Interviewer: The target is a bacterial winged helix DNA-binding domain protein.

Its sequence is: MMSYGKALFFVLNGAGVLIMIQDPQPQRYLTDADELVFLVEEVPRKLRRLFDSSTARFGLTRTQWRALAYMFRTPGLTQTELAKCLELERASVGRVIDQLEEADYVVRRAVKGNRRVWTLHLLPKAIRILPALRSEADTVYARLLAGIPAADLITVKNLLAAMSANLE

The starting minibinder is: MTEEEKDKELDKFSSEIIEPYVKELDEADPQFLLSLSGDEVNELVENKPQEMKAKYGWNDEDKYMFFYLFDVAIHDYRVEKAEENQ

This is the structural model for those sequences.
């Protein structure tokens, strides 16, 4: 196998002898940092596909499931707060909430004294499916994390948090 | 099951399980519901379903219903008390 595109260089050393060195400029276009970033992008894409497959019988996307989960965790969650949790624009969150309302999973309620603020509340239909959705998520996570020691998971979590903070 | 039947079942769970439990806690310590941390709520949710399972035949699915309705009741209680102090 020949390596095309690699340049070989010769330099004179202190004794006047030609010696061969590797190209002092990088021969590879992609760096180790590129490979890391590509993996950081690949894992969420694979995870999303697996989640969508696992939640298809409920008729829910991953974003819709996350919305329900945040509402379950925080009674009285506002539409604005949900947008921050999901990292979505207000209009996009509005459409997600509209879909969940149309499906009888969620209801909007006006805040007393401020008709421009809406709190989000789960209806019984949503509460009843949450255990099954939790179980599907746990199955997906067990597959994702299989064979990874707990100490390594802590390290990965800390490193990802640091990377996220660097981009603030 | 119709939406009306589901709503009646939810109301029954709330009136028979949640409301009496909230009342029990409030009567024991009127400041308790105001001071609960998220960890304390989780601990109550984990322990109370076992008791209710023994007494009323509560299944594991009811754990999520209990948690959510209890957490809503605490939220509503705190909102009500804040309005009384205005």
């Amino acid at each position: 196998m020949m390596s095309y595109g690699k340049a070989l260089f010769f330099v004179l050393n202190g004794a006047g002898v030609l010696i061969m060195i590797q190209d002092p400029q990088p021969q590879r276009y992609l760096t180790d940092a590129d490979e890391l970033v590509f993996l950081v992008e690949e894992v969420p894409r694979k995870l999303r596909r697996l989640f969508d497959s696992s939640t298809a019988r409920f008729g829910l996307t991953r974003t819709q499931w996350r919305a329900l989960a945040y509402m379950f965790r925080t009674p009285g969650l506002t539409q604005t707060e949900l947008a921050k949790c999901l990292e979505l624009e207000r209009a996009s969150v509005g459409r997600v909430i509209d879909q969940l309302e149309e499906a009888d999973y969620v209801v909007r309620r006006a805040v007393k004294g401020n008709r421009r603020v809406w709190t989000l509340h789960l209806l019984p239909k949503a509460i009843r499916i949450l255990p099954a959705l939790r179980s599907e998520a746990d199955t997906v996570y067990a597959r994702l994390l299989a064979g990874i020691p707990a100490a390594d998971l802590i390290t990965v979590k800390n490193l990802l948090a640091a990377m996220s903070a660097n981009l603030e | 099951m119709t939406e009306e039947e589901k709503d009646k079942e939810l109301d029954k769970f709330s009136s028979e399980i949640i409301e009496p439990y909230v009342k029990e806690l409030d009567e024991a310590d009127p400041q308790f519901l105001l001071s609960l941390s998220g960890d304390e709520v989780n601990e109550l949710v984990e322990n109370k379903p076992q008791e209710m399972k023994a007494k009323y035949g509560w299944n594991d699915e009811d754990k999520y219903m209990f948690f959510y309705l209890f957490d809503v009741a605490i939220h509503d209680y705190r909102v009500e008390k804040a309005e009384e102090n205005q």

Designer: All structures and binding outcomes here are computational estimates, and none has been measured.

Interviewer: How does the binder fare with E61D+M65K?

Designer: That mutant ranks worse than the start. In the binder's helix 4, it shortens an acid and swaps a hydrophobic side chain for a positive one. Neither design has a reliable placement on the target, so contacts cannot explain the drop.

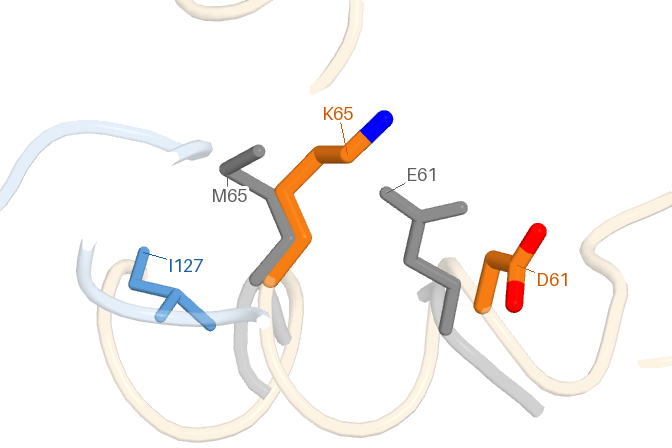
Binder replacements E61D+M65K near target I127, with the old binder laid onto the new pose, old side chains in gray, new ones in orange and the target in blue. In every panel, a dashed line is a polar contact in that particular model; the text counts only contacts that most of the models share.

Interviewer: What about Y64M+E83W?

Designer: It scores below the start, which remains the template, the design each new mutant is built on. Helix 4 loses an aromatic ring at 64 and gains one near its end, with no dependable pose to interpret.

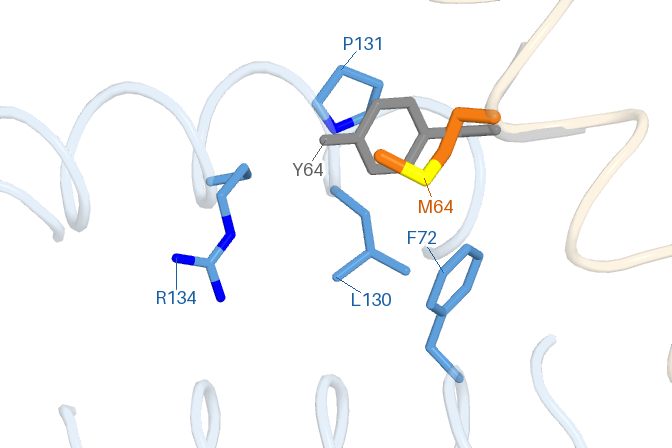
Binder replacement Y64M beside target F72, L130, P131 and R134.

Interviewer: And E9W+Y68I?

Designer: The calculation disfavors it. An acid in helix 1 becomes a bulky aromatic, and a tyrosine in helix 4 becomes a smaller, branched hydrocarbon. Where either would meet the target is uncertain.

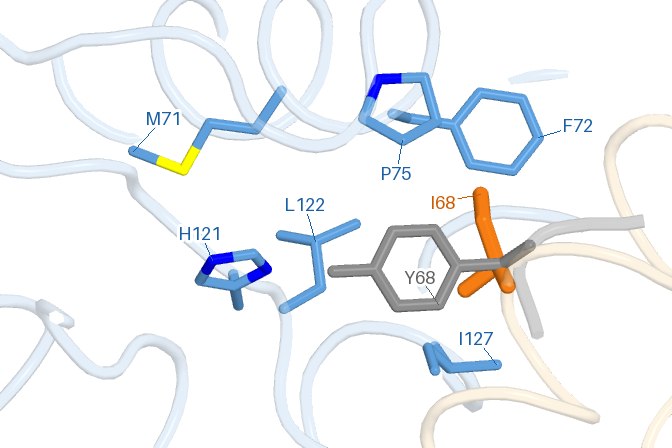
Binder replacement Y68I among target residues including F72, L122 and I127.

Interviewer: What does F67Y+Y68R do?

Designer: It is expected to hurt. It adds a hydroxyl at 67 and a charge at 68, making this stretch of helix 4 more polar, but no trustworthy contacts link that to the result.

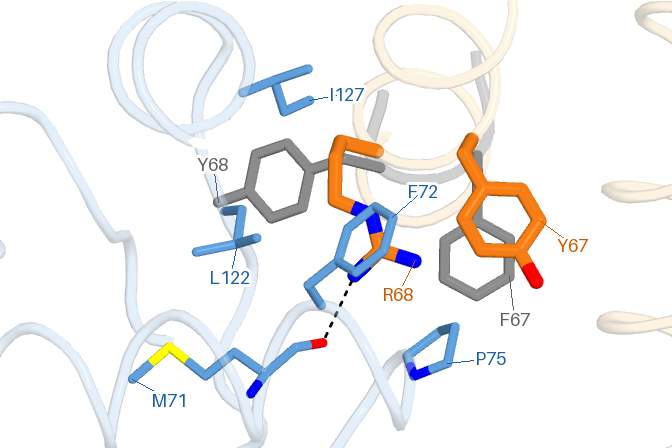
Binder replacements F67Y+Y68R near target F72, P75 and L122, with the old binder laid onto the new pose.

Interviewer: And Y68M alone?

Designer: It ranks worse than the template. This single replacement suggests that a flexible methionine cannot stand in for the tyrosine, though the pose is too uncertain to say why.

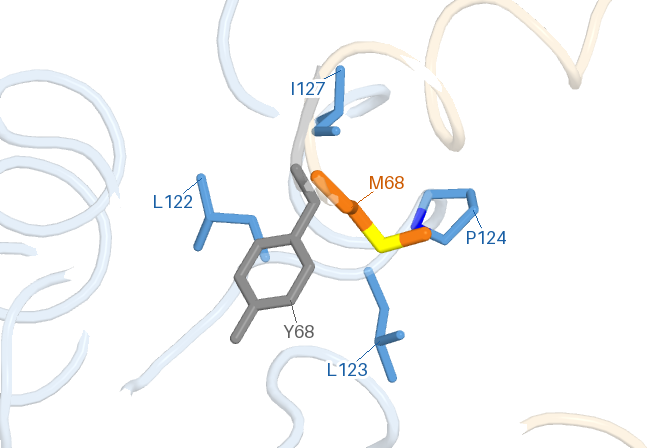
Binder replacement Y68M near target L122, P124 and I127, with the old binder superimposed on the new pose.

Interviewer: How does Y68N+D71N compare?

Designer: It is computed to be unfavorable. Small amides replace a ring and an acid about a helical turn apart, and the binder still has no clear placement.

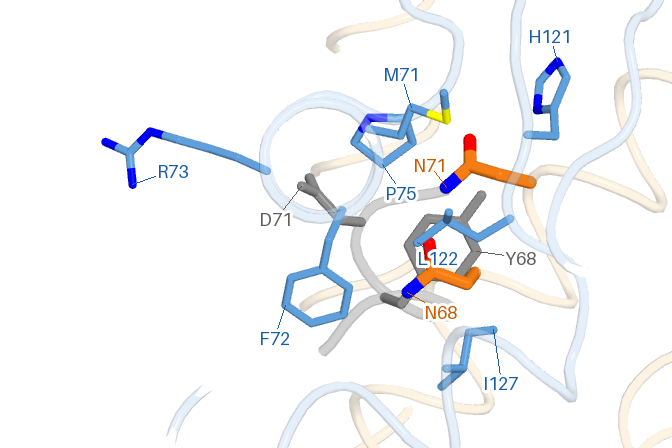
Binder replacements Y68N+D71N near target F72, R73, P75 and L122.

Interviewer: What about Y64R+V72S?

Designer: It scores below the template. Both replacements strip hydrophobic surface from helix 4, which might leave less to bury against the target, but no reliable pose supports that inference.

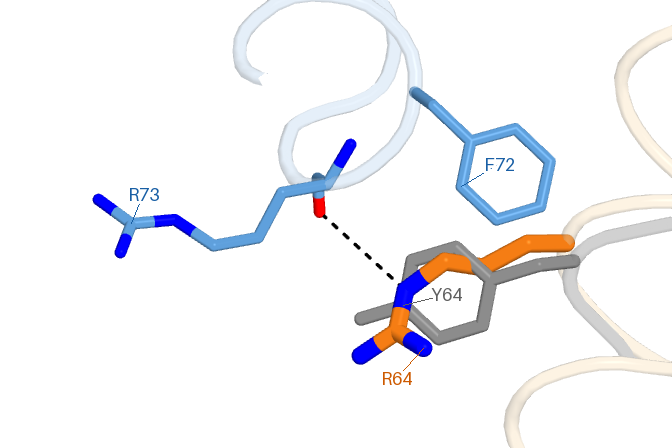
Binder replacement Y64R near target F72 and R73, with the old binder laid onto the new pose.

Interviewer: And F67M+D71L?

Designer: This mutant ranks better and becomes the template. The binder now has a well-defined pose, with its M67 against target F72 and its L71 against target P75. A phenyl ring and a proline ring are both nonpolar, and leucine plausibly covers proline at less cost than aspartate, which would have to shed water. The replacements come together, so neither gets sole credit.

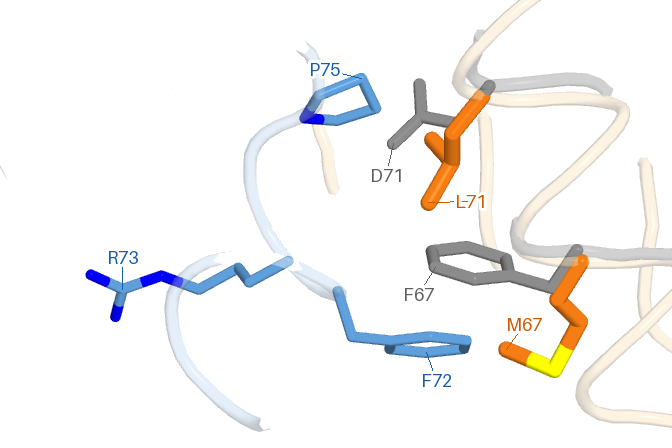
Binder replacements F67M+D71L beside target F72, R73 and P75.

Interviewer: What does Y68V+H75F do?

Designer: It ranks far worse. In the template, binder Y68 nestles among target F72, L122 and I127 and hydrogen bonds to the L122 backbone, while binder H75 rests on target P75. The mutant loses its defined pose. Valine has neither tyrosine's reach nor its hydroxyl, a likely cause, though H75F may contribute.

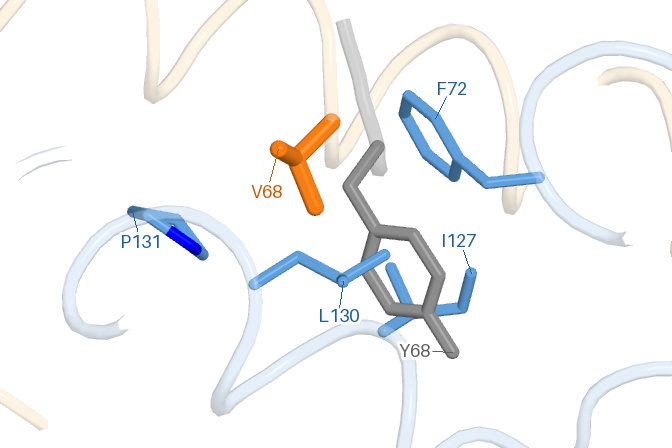
Binder replacement Y68V near target F72, I127, L130 and P131, with the old binder superimposed on the new pose.

Interviewer: And Y68V+L71F?

Designer: It is strongly disfavored, and the placement again becomes uncertain. Besides removing the tyrosine, it puts a rigid ring where binder L71 meets target P75. Extra bulk at 71 apparently does not make up for a smaller residue at 68.

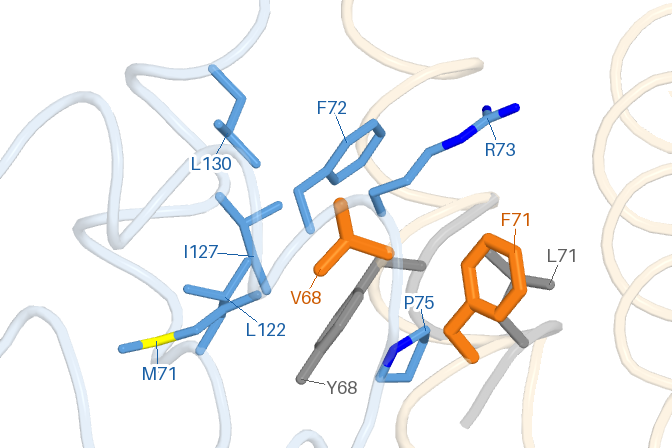
Binder replacements Y68V+L71F among target residues including F72, P75, L122 and I127.

Interviewer: How does K63L fare?

Designer: It is favored by the calculation and carried forward. Neither lysine nor leucine at this helix 4 position keeps a consistent contact with the target. The gains appear in helix 1: binder K6 meets target L123, binder E9 meets target P124, and binder D7 forms a salt bridge with target R109. The effect seems indirect, and the contacts do not show how it arises.

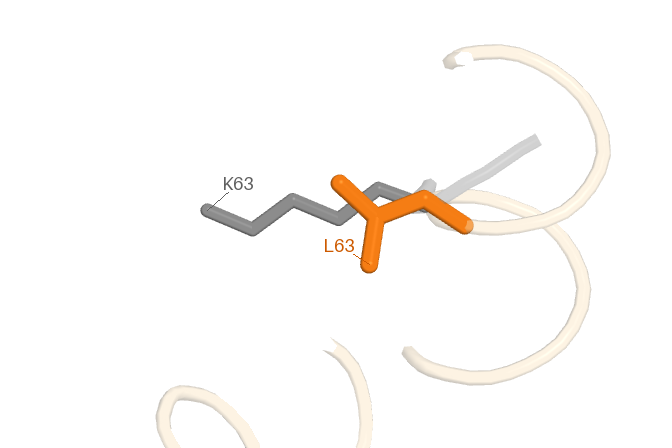
Binder replacement K63L, with no target residue close enough to be drawn.

Interviewer: What about K6E+P49A?

Designer: It scores above the template and takes its place. Binder K6 lies against target L123 and pairs with target D104, whereas E6 forms a salt bridge with target R128, so the reversed charge finds a different partner. Binder H75 also gains a hydrogen bond to the target's P75 backbone. Meanwhile, binder D7 loses its bridge to target R109, and binder E9 lets go of target P124 and R128. Position 49, in helix 3, has no lasting target contact either way. Alanine generally suits a helix better than proline, so either replacement could be responsible.

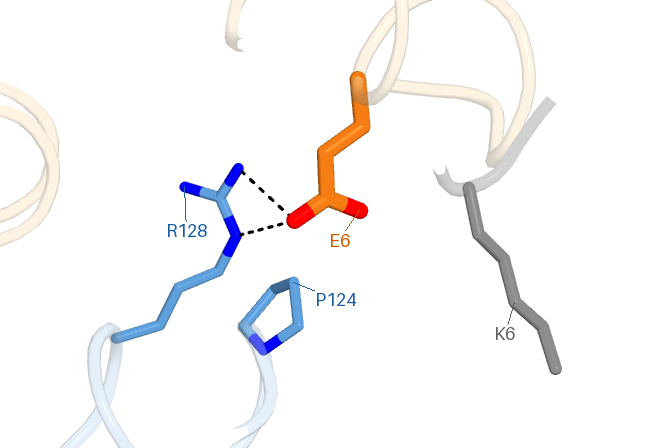
Binder replacement K6E near target P124 and R128, with the old binder laid onto the new pose.

Interviewer: And N42G+Y68I?

Designer: It is computed to be highly unfavorable, with no dependable pose. Binder N42, in helix 3, only grazes target R73, whereas binder Y68 engages target F72, L122 and I127. Isoleucine is hydrophobic but offers no flat ring or side-chain hydrogen bond. That is the likelier problem, although glycine could also loosen helix 3.

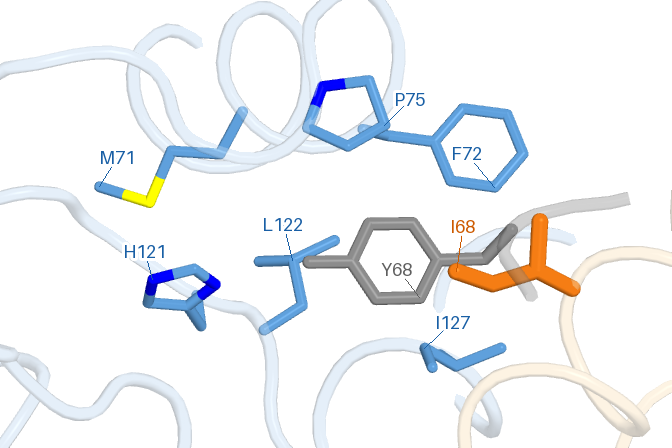
Binder replacement Y68I beside target F72, P75, L122 and I127.

Interviewer: What does D11M+L63K do?

Designer: It is expected to help, and both replacements enter the template. In helix 1, binder D11 has no consistent partner, while M11 just brushes target P124. Binder D7 now lies against P124 and takes over the salt bridge to target R128 from binder E6. Position 63 returns to lysine, still without a stable contact. Removing a charge near the target's proline may let helix 1 settle differently, but D11M is not seen on its own.

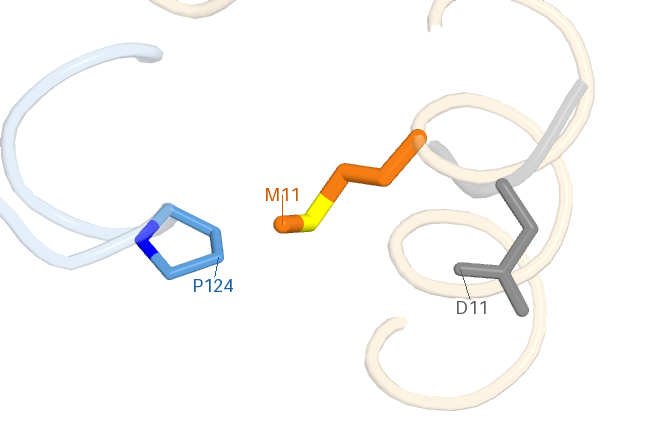
Binder replacement D11M beside target P124.

Interviewer: How does M65F+Y68M compare?

Designer: It scores far below the template, and its pose is unreliable. In the template, binder M65 fits against target P124 and I127, next to the patch that binder Y68 covers. Phenylalanine may be too rigid there, and methionine at 68 cannot reproduce tyrosine's hydrogen bond to target L122. The two effects cannot be separated.

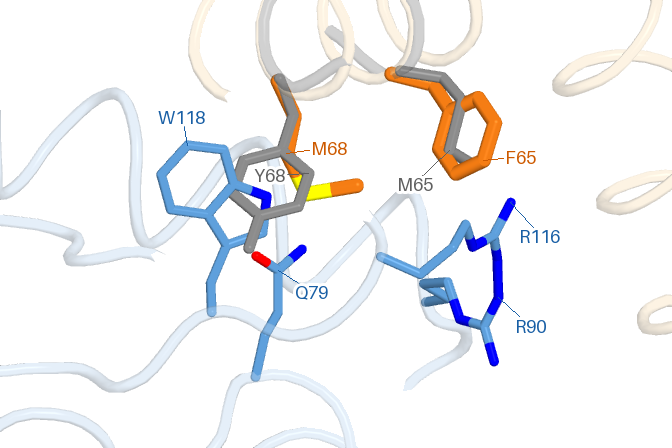
Binder replacements M65F+Y68M near target Q79, R90, R116 and W118, with the old binder laid onto the new pose.

Interviewer: And N42D+D62Q?

Designer: It ranks about the same, so the template stays. Binder D42 turns a glancing contact with target R73 into a salt bridge, while binder Q62, in helix 4, loses aspartate's faint contact with target R128. The changes may cancel, or the new charge pair may gain little over contact with water.

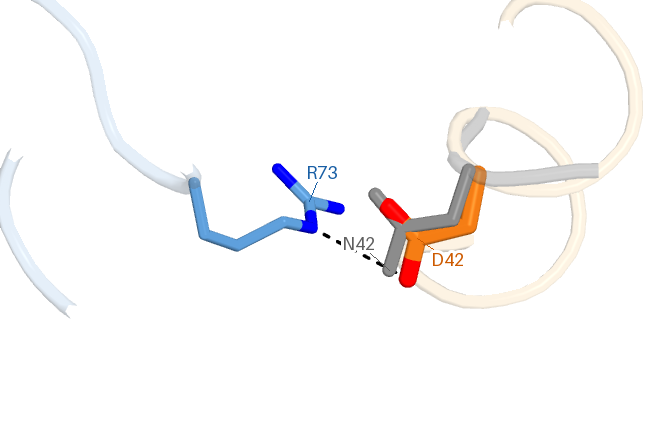
Binder replacement N42D beside target R73.

Interviewer: What about L10Y+L71M?

Designer: It ranks far worse. Binder M71 still touches target F72 and P75, as leucine does, and position 10 in helix 1 has no persistent target contact in either form. Yet binder D7 loses target P124 and R128, and binder H75 no longer rests on target P75. The larger tyrosine might shift the binder's helices, or methionine might seat helix 4 differently; the contacts do not settle which.

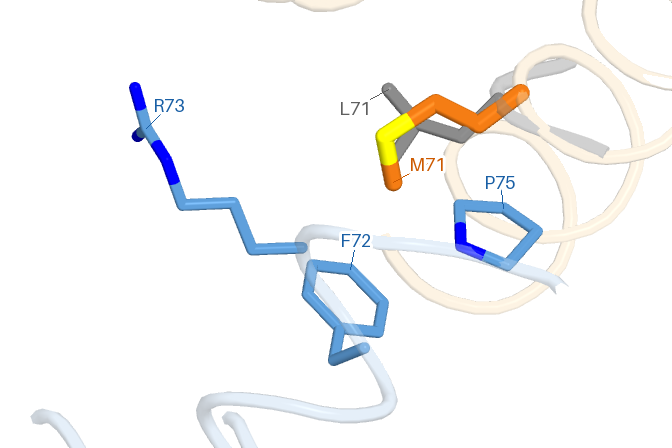
Binder replacement L71M beside target F72, R73 and P75.

Interviewer: Which design ranks best overall?

Designer: The one carrying K6E+D11M+P49A+F67M+D71L. It ranks far better than the start, and its interface is predicted with confidence.

Its sequence is: MTEEEEDKELMKFSSEIIEPYVKELDEADPQFLLSLSGDEVNELVENKAQEMKAKYGWNDEDKYMFMYLFLVAIHDYRVEKAEENQ

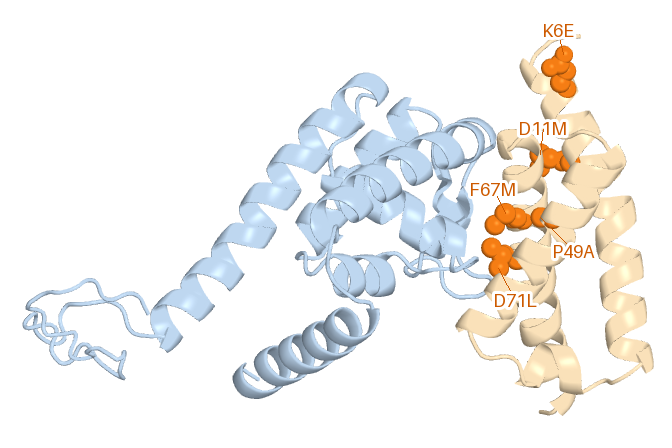
The whole final complex, with the target in pale blue, the binder in pale orange and side chains that differ from the start as orange spheres.

Interviewer: What does this target want from a binder?

Designer: The predictions favor a largely hydrophobic face on helix 4, centered on a tyrosine at 68 that contacts target F72, L122 and I127 and hydrogen bonds to the L122 backbone. Around it, the binder's aromatic Y64 covers target F72, L130 and P131, and its flexible M65 meets target P124 and I127. The binder's nonpolar M67 and L71, favored as a pair, cover target F72 and P75. Binder V72 and H75 also rest on P75, with the histidine bonding to its backbone.

At the edge, the favored design uses acids: binder D7 and E61 pair with target R128, and binder D60 lies against target P131. An extra salt bridge to target R73 brings no computed gain in the mutant that has it.

The predictions argue most consistently against replacing binder Y68, since every mutant lacking it ranks worse, though most carry a second replacement. More tentatively, they disfavor replacing binder Y64 or M65, or leaving an acid at 71. They also disfavor L10Y+L71M, which keeps the local contacts but loses others across the interface.